# Nanobody Mutations Against an Archaeal Four-Helix Bundle

The target is a four-helix bundle protein from Archaea, and the sequence used here may be one domain of it. The binder is a nanobody, a single antibody domain that reaches its target mainly through three loops: CDR1, CDR2 and CDR3. Residues are numbered sequentially along each chain, not by an antibody scheme.

Target sequence: MQDFKKLKVWQESRELVKEIYKITEKFPMNEQYGITSQMRRAVTSISANIAEGCGKATQKEFRRFLVIANGSNKEVENFLIISNDLGYVNGVQLGEISQRYEKIGKMLTSLIKKLR

Starting nanobody: EVQLVESGGGLVQPGGSLRLSCAASGFTVSTYIMAWFRQAPGKEREGVSGILSEFGVIYYADSVKGRFTISSDNAKNTVYLQMNSLRPEDTAVYYCAREKGDFSEILDESGYGYWGKGTLVTVSS

This is the structural model for those sequences.
Amino acid sequence: MQDFKKLKVWQESRELVKEIYKITEKFPMNEQYGITSQMRRAVTSISANIAEGCGKATQKEFRRFLVIANGSNKEVENFLIISNDLGYVNGVQLGEISQRYEKIGKMLTSLIKKLR
Amino acid sequence: EVQLVESGGGLVQPGGSLRLSCAASGFTVSTYIMAWFRQAPGKEREGVSGILSEFGVIYYADSVKGRFTISSDNAKNTVYLQMNSLRPEDTAVYYCAREKGDFSEILDESGYGYWGKGTLVTVSS
Repeated sequence: MQDFKKLKVWQESRELVKEIYKITEKFPMNEQYGITSQMRRAVTSISANIAEGCGKATQKEFRRFLVIANGSNKEVENFLIISNDLGYVNGVQLGEISQRYEKIGKMLTSLIKKLR
Repeated sequence: EVQLVESGGGLVQPGGSLRLSCAASGFTVSTYIMAWFRQAPGKEREGVSGILSEFGVIYYADSVKGRFTISSDNAKNTVYLQMNSLRPEDTAVYYCAREKGDFSEILDESGYGYWGKGTLVTVSS
């Protein structure tokens, strides 16, 4: 089993959660059960799946949860691009946040390959 | 050429501490799974601890958890094993190893293809 608090990709995902919650505070109230809710679900799923994978007894199961987390990271990317299209997130905000989810994606992909 | 050179072994009393070093050359330590194995007289070689420092992945055998700490210094391309609260049962030759690729379990020696010559640790009164 892994200590997820020491895992670098979990640490990065923790920061992305904070950034997403902060940026979605300013989204219109009519998105409360729309893109705000969906984005917050997706970003918290990244860190939750990494942590759950760290609790598994085998390397294969750890890897499986990292794959799930990578899918959720892609969902966050999708919602941020859509939020920019809708005018909820400007280009500067998108550029700043994109560095984080891109880093997380690169780390997950590389770690998944190492654990195969 | 991959080379692994262990150092820091010696004679220590029970309850004492030692720090083992594994100086690596020919590759970058941080991007590979690195591990310490040990072999006591008359026993099979067993995994002690492993690290993939690029990602912060660390494993310990149950028998050493809480007493041993694996770490790396990427600037020195070196892996360490800090061994505290040593017991006579920890007496063994300790080997540094690097993973060789697919299908490795971190504490399973079959996933490792590059080995140092080992350093002897003796824990006795």

The site combines the target's first residues (M1, Q2, K6, L7, K8), Q59 on a neighboring helix, and the C-terminal stretch from M107 to R116. It offers a greasy patch, M107 and L111, surrounded by positive charge from K6, K8, K113, K114 and R116.

In the starting model, CDR2 did much of the work. F55 lay against the target's M107, S110 and L111, while V57 also touched L111. The backbones of S53 and F55 hydrogen-bonded to K8, and that of I58 to Q2. CDR1 added a backbone hydrogen bond from T31 to K114. In CDR3, E99 formed a salt bridge with K114, and the backbone of S104 hydrogen-bonded to Q59.

Every structure and every verdict below was computed; nothing was measured in a laboratory. Each trial altered the incumbent, the best design so far, and a mutation was carried forward only if the new design ranked above it.

## Trial 1: Y59L

Position 59 is at the end of CDR2, near the target's N-terminus. The incumbent's Y59 rested against Q2. The mutation replaced this large, partly polar aromatic with a smaller, purely greasy leucine.

The variant was superior by the score and became the incumbent. L59 now sat against M1, and the backbone of neighboring E54 gained a hydrogen bond to K8. Leucine and methionine are both hydrophobic, which probably made this a compatible pairing.

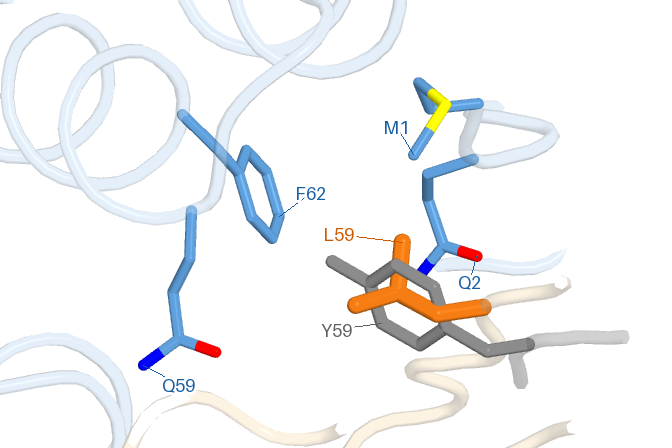
Close-up of Y59L, with the old side chain in gray, the new one in orange and target residues M1, Q2, Q59 and F62 in blue. Here and below, any dashes link polar atoms that lie close in one sampled model; only those that persist from model to model count as bonds in the text.

## Trial 2: E105H

E105, in CDR3, packed against the target's Q59. Histidine swapped its flexible, negatively charged chain for a ring.

The mutation was computed to be unfavorable, and the incumbent stayed. H105 only grazed Q59, and the adjacent S104 lost its backbone hydrogen bond to that same residue. The weaker hold on Q59 is the likely reason.

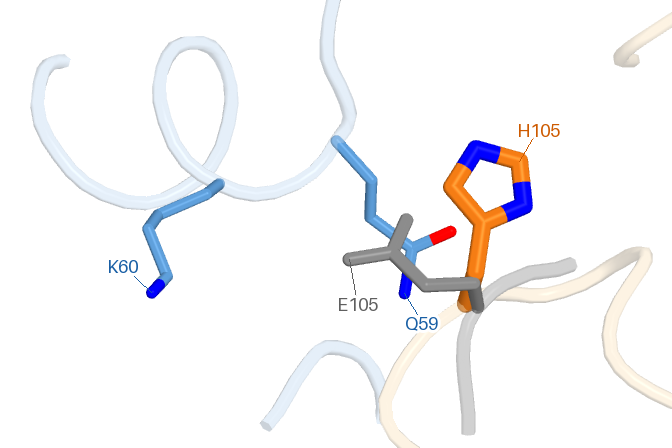
Close-up of E105H, with target residues Q59 and K60.

## Trial 3: F103Q

F103, also in CDR3, made only glancing contact with Q59, K114, L115 and R116. Glutamine exchanged its aromatic ring for a flexible polar chain.

Predicted binding was improved, and Q103 was carried forward. The new side chain settled against R116, so firmer contact there may account for the gain.

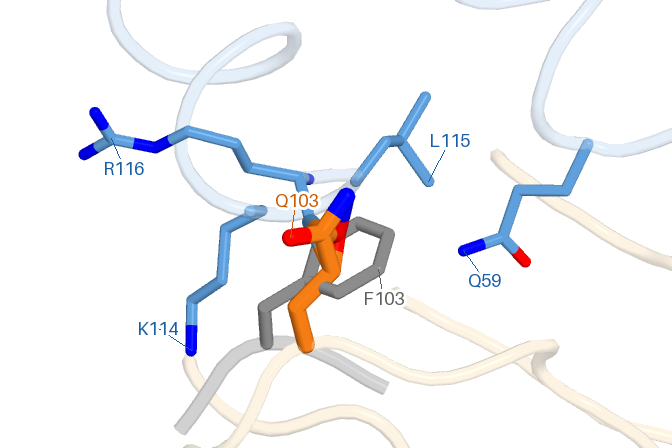
Close-up of F103Q, with target residues Q59, K114, L115 and R116.

## Trial 4: I106Y

I106 sits near the end of CDR3, where its backbone hydrogen-bonded to Q59. Any side chain could in principle offer that bond, but tyrosine is much bulkier than isoleucine and carries a hydroxyl.

The result was far inferior by the score, and the incumbent held. The model could not place Y106 reliably, so its contacts cannot be read. The extra bulk may not have fitted.

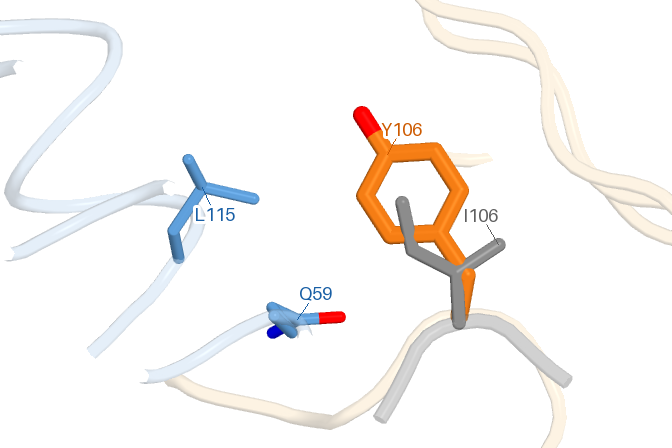
Close-up of I106Y, with target residues Q59 and L115.

## Trial 5: V57E

V57, in CDR2, packed on the target's L111. Glutamate put a negative charge where a small greasy side chain had been.

Predicted binding was greatly reduced, and V57 remained. E57 had no dependable position in the model. A charge facing leucine is a poor match, which is the probable cause, even with lysines elsewhere in the site.

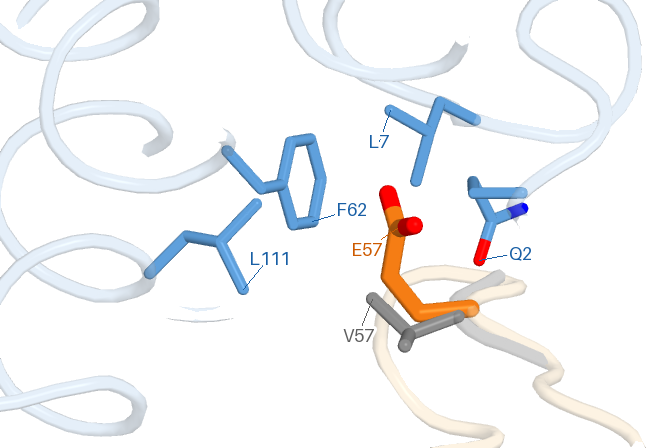
Close-up of V57E, with the variant laid onto the earlier design's pose and target residues Q2, L7, F62 and L111.

## Trial 6: G56N

G56, next to F55 in CDR2, had no side chain to offer, but its backbone hydrogen-bonded to Q2. Asparagine added a short polar group.

The mutation was computed to be unfavorable, and the incumbent was kept. Yet the bond to Q2 survived, while the N56 side chain gained a hydrogen bond to the backbone of K6 and packed on K8. The contacts do not explain the result. They do show that a longer contact list need not mean a better design.

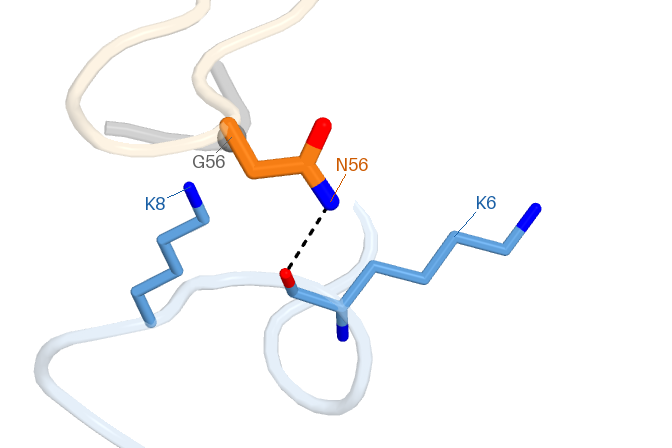
Close-up of G56N, with target residues K6 and K8.

## Trial 7: S104A

S104, in CDR3, reached Q59 through its backbone. Alanine removed only the side chain's hydroxyl, which had no evident partner on the target.

The variant was far superior by the score and became the incumbent. A104 kept the bond to Q59 and added backbone-to-backbone hydrogen bonds with K114 and R116. Next to it, the Q103 side chain now packed on L115 and hydrogen-bonded to its backbone. Losing an unpartnered polar group may have helped the loop settle against the target.

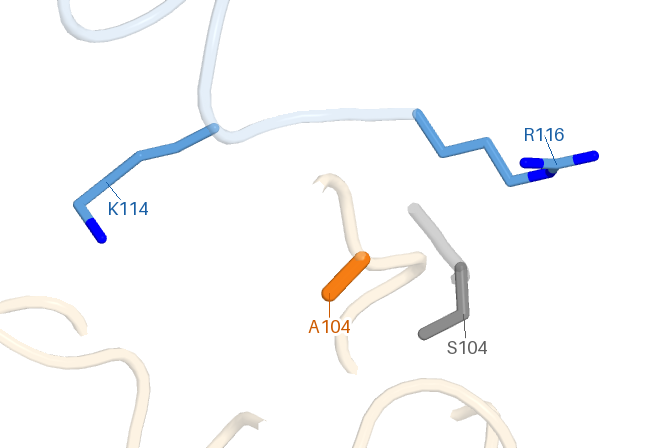
Close-up of S104A, with target residues K114 and R116.

## Trial 8: F55W with E99Y

Two mutations were made together. F55 packed on M107, S110 and L111 and shared a backbone hydrogen bond with K8; tryptophan is a larger aromatic. E99 held a salt bridge with K114; tyrosine removed the charge.

Predicted binding was greatly reduced, and neither mutation was kept. Neither new residue could be placed with confidence, so the contacts give no explanation, and the pair alone cannot show which change did the harm.

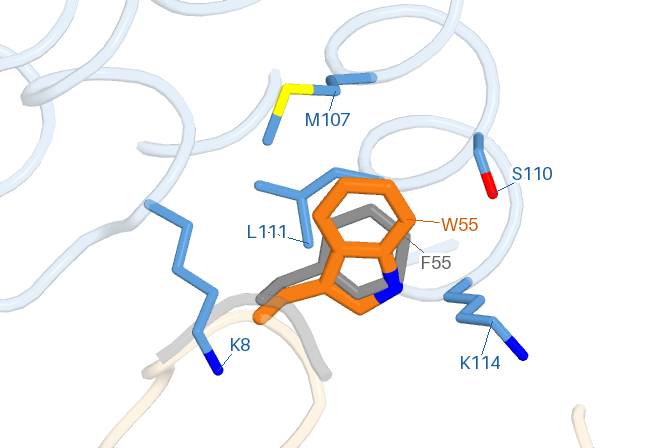
Close-up of F55W, with target residues K8, M107, S110, L111 and K114.

## Trial 9: E105D

E105 still packed on Q59. Aspartate kept the negative charge but shortened the side chain by one carbon.

The mutation was computed to be strongly unfavorable, and E105 stayed. D105 scarcely met Q59, and A104 lost its backbone bond with R116. Since the charge was unchanged, the shorter reach is the likelier culprit.

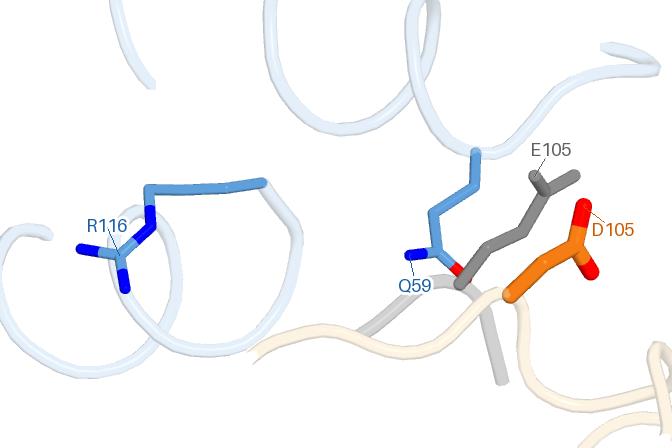
Close-up of E105D, with target residues Q59 and R116.

## Trial 10: I106N

In the incumbent, I106 packed on L115 as well as hydrogen-bonding to Q59 through its backbone. Asparagine is smaller and polar.

The variant was far inferior by the score, and the incumbent was unchanged. N106 had no trustworthy placement. A polar group probably made a poor substitute for isoleucine beside L115.

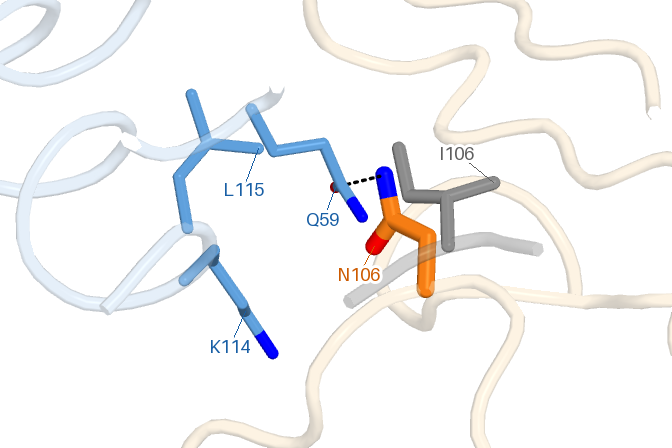
Close-up of I106N, with target residues Q59, K114 and L115.

## Trial 11: F55W

This trial tested the tryptophan on its own, with E99 left in place. F55 still packed on M107, S110 and L111 and paired with K8 through the backbone.

Predicted binding was again greatly reduced, and F55 was retained. W55 kept all of those contacts, and I33 even gained packing on K114, but G56 lost its backbone bond to Q2. Tryptophan's extra size may have disturbed the loop, though the contacts only hint at this. The mutation was damaging without any help from E99Y.

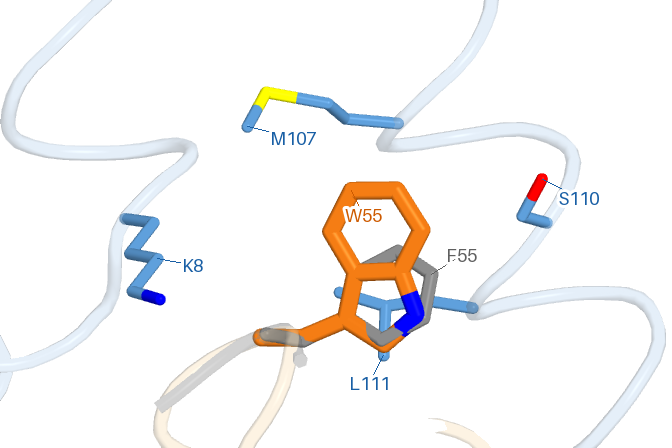
Close-up of F55W, with target residues K8, M107, S110 and L111.

## Trial 12: E99P with Q103F

Two CDR3 mutations were again combined. E99 formed the salt bridge with K114, which proline cannot make. Q103 packed on K114, L115 and R116 and hydrogen-bonded to the backbone of L115; phenylalanine restored the aromatic of the starting design.

The pair was superior by the score, and both mutations were carried forward. P99 had no steady contact with the target. F103 packed on K114 and R116, F55 gained contact with K114, and A104 lost its bond with R116. Aromatic rings can interact well with positively charged groups, which may have helped, but the gain cannot be divided between the two mutations.

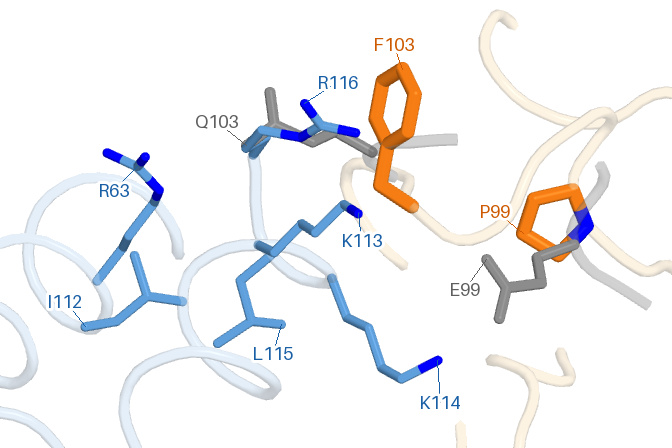
Close-up of Q103F and E99P, with target residues R63, I112, K113, K114, L115 and R116.

## Trial 13: F103I

F103 now packed on K114 and R116. Isoleucine stayed hydrophobic but gave up the aromatic ring.

The mutation was computed to be strongly unfavorable, and the incumbent stood. I103 merely brushed L115 and R116, and A104 lost its backbone bond with K114, although I106 gained packing on Q59. Isoleucine's smaller surface probably could not replace the ring's contacts.

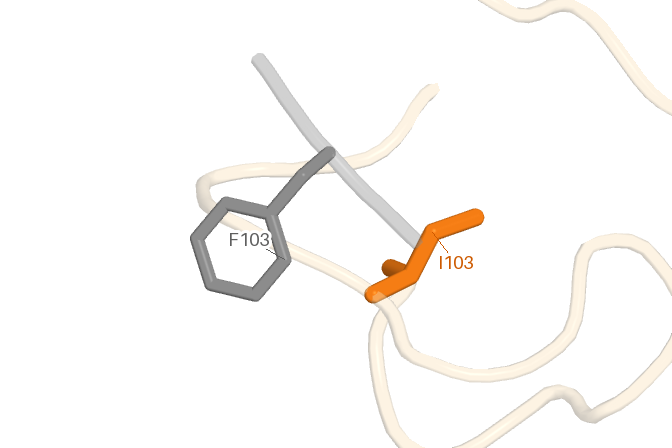
Close-up of F103I, with the old binder laid onto the new pose and no target residue close enough to be drawn.

## Trial 14: F55D with I58L

F55 packed on M107, S110, L111 and K114, with its backbone bond to K8. Aspartate replaced the ring with a short negative side chain. I58 met Q2 through its backbone, and leucine was a mild change of shape.

The pair was inferior by the score, and neither mutation was kept. D55 retained the K8 bond and some packing on L111, and both D55 and E54 formed salt bridges with K114. Packing on M107 and S110 disappeared, as did T31's bond to K114. L58 kept its bond to Q2. The new charge pairs probably did not repay the lost hydrophobic packing, though the two mutations were not separated.

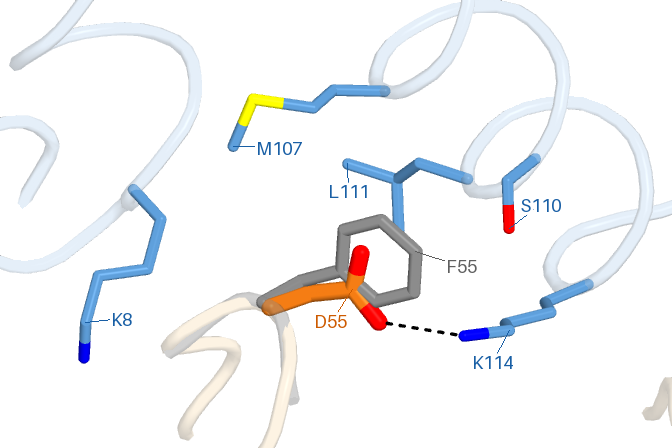
Close-up of F55D, with target residues K8, M107, S110, L111 and K114.

## Trial 15: S53T

S53, in CDR2, hydrogen-bonded to K8 through its backbone. Threonine added one methyl group.

Predicted binding was essentially unchanged, so the incumbent remained. T53 made the same backbone bond, which probably explains why the small difference in side chain mattered little.

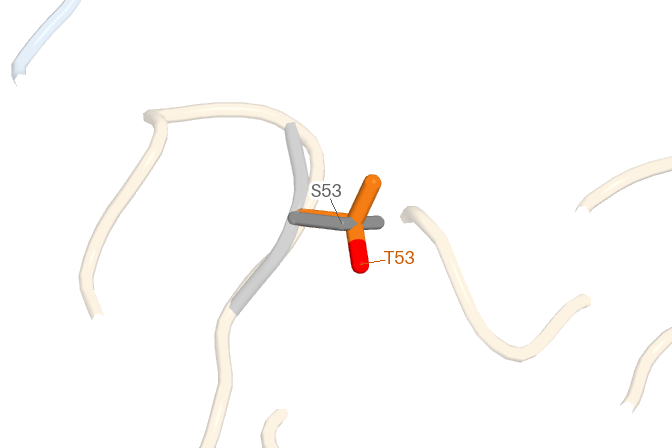
Close-up of S53T, with no target residue close enough to be drawn.

## The Final Design

The last incumbent was the best design overall and ranked far above the start. It differs from the starting nanobody by Y59L, E99P and S104A; position 103 ended as phenylalanine, as it began.

Final nanobody: EVQLVESGGGLVQPGGSLRLSCAASGFTVSTYIMAWFRQAPGKEREGVSGILSEFGVILYADSVKGRFTISSDNAKNTVYLQMNSLRPEDTAVYYCARPKGDFAEILDESGYGYWGKGTLVTVSS

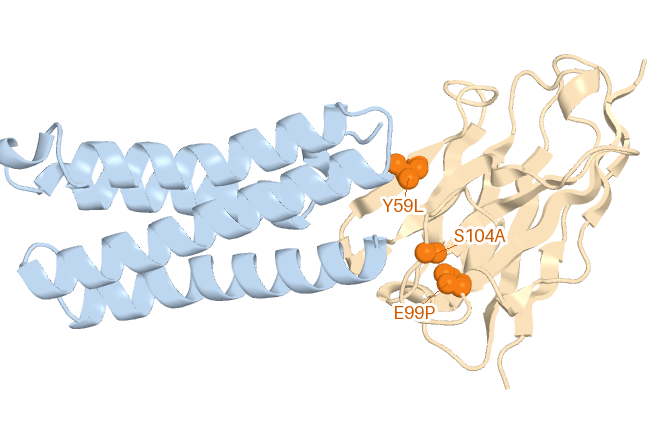
The whole final complex, with the target in pale blue, the binder in pale orange and the side chains that differ from the start as orange spheres.

## What This Target Wants from a Binder

The predictions favor a greasy CDR2 centered on F55, which covers M107, S110 and L111. Tryptophan was too costly there even alone, and aspartate fared worse in a pair. V57 should stay small and hydrophobic against L111, as glutamate failed badly. Leucine at 59 suits M1, glycine is preferred to asparagine at 56, and position 53 tolerates serine or threonine.

In CDR3, the predictions favor alanine at 104, where the backbone does the bonding, and glutamate at 105, whose length seems to matter for reaching Q59. Position 106 wants isoleucine rather than bulky tyrosine or polar asparagine. Position 103 depends on its surroundings: glutamine beat phenylalanine early on, phenylalanine returned successfully alongside E99P, and isoleucine then failed. What the better choices shared was firm contact with R116.

The broader caution concerns charge. This site is rich in lysine, yet adding negative charge at 55 or 57 did not help, and the salt bridge from E99 proved dispensable, at least when Q103F came with its loss. The predictions favor filling the greasy patch and preserving the backbone hydrogen bonds first, and treating extra charge pairs as no substitute for either.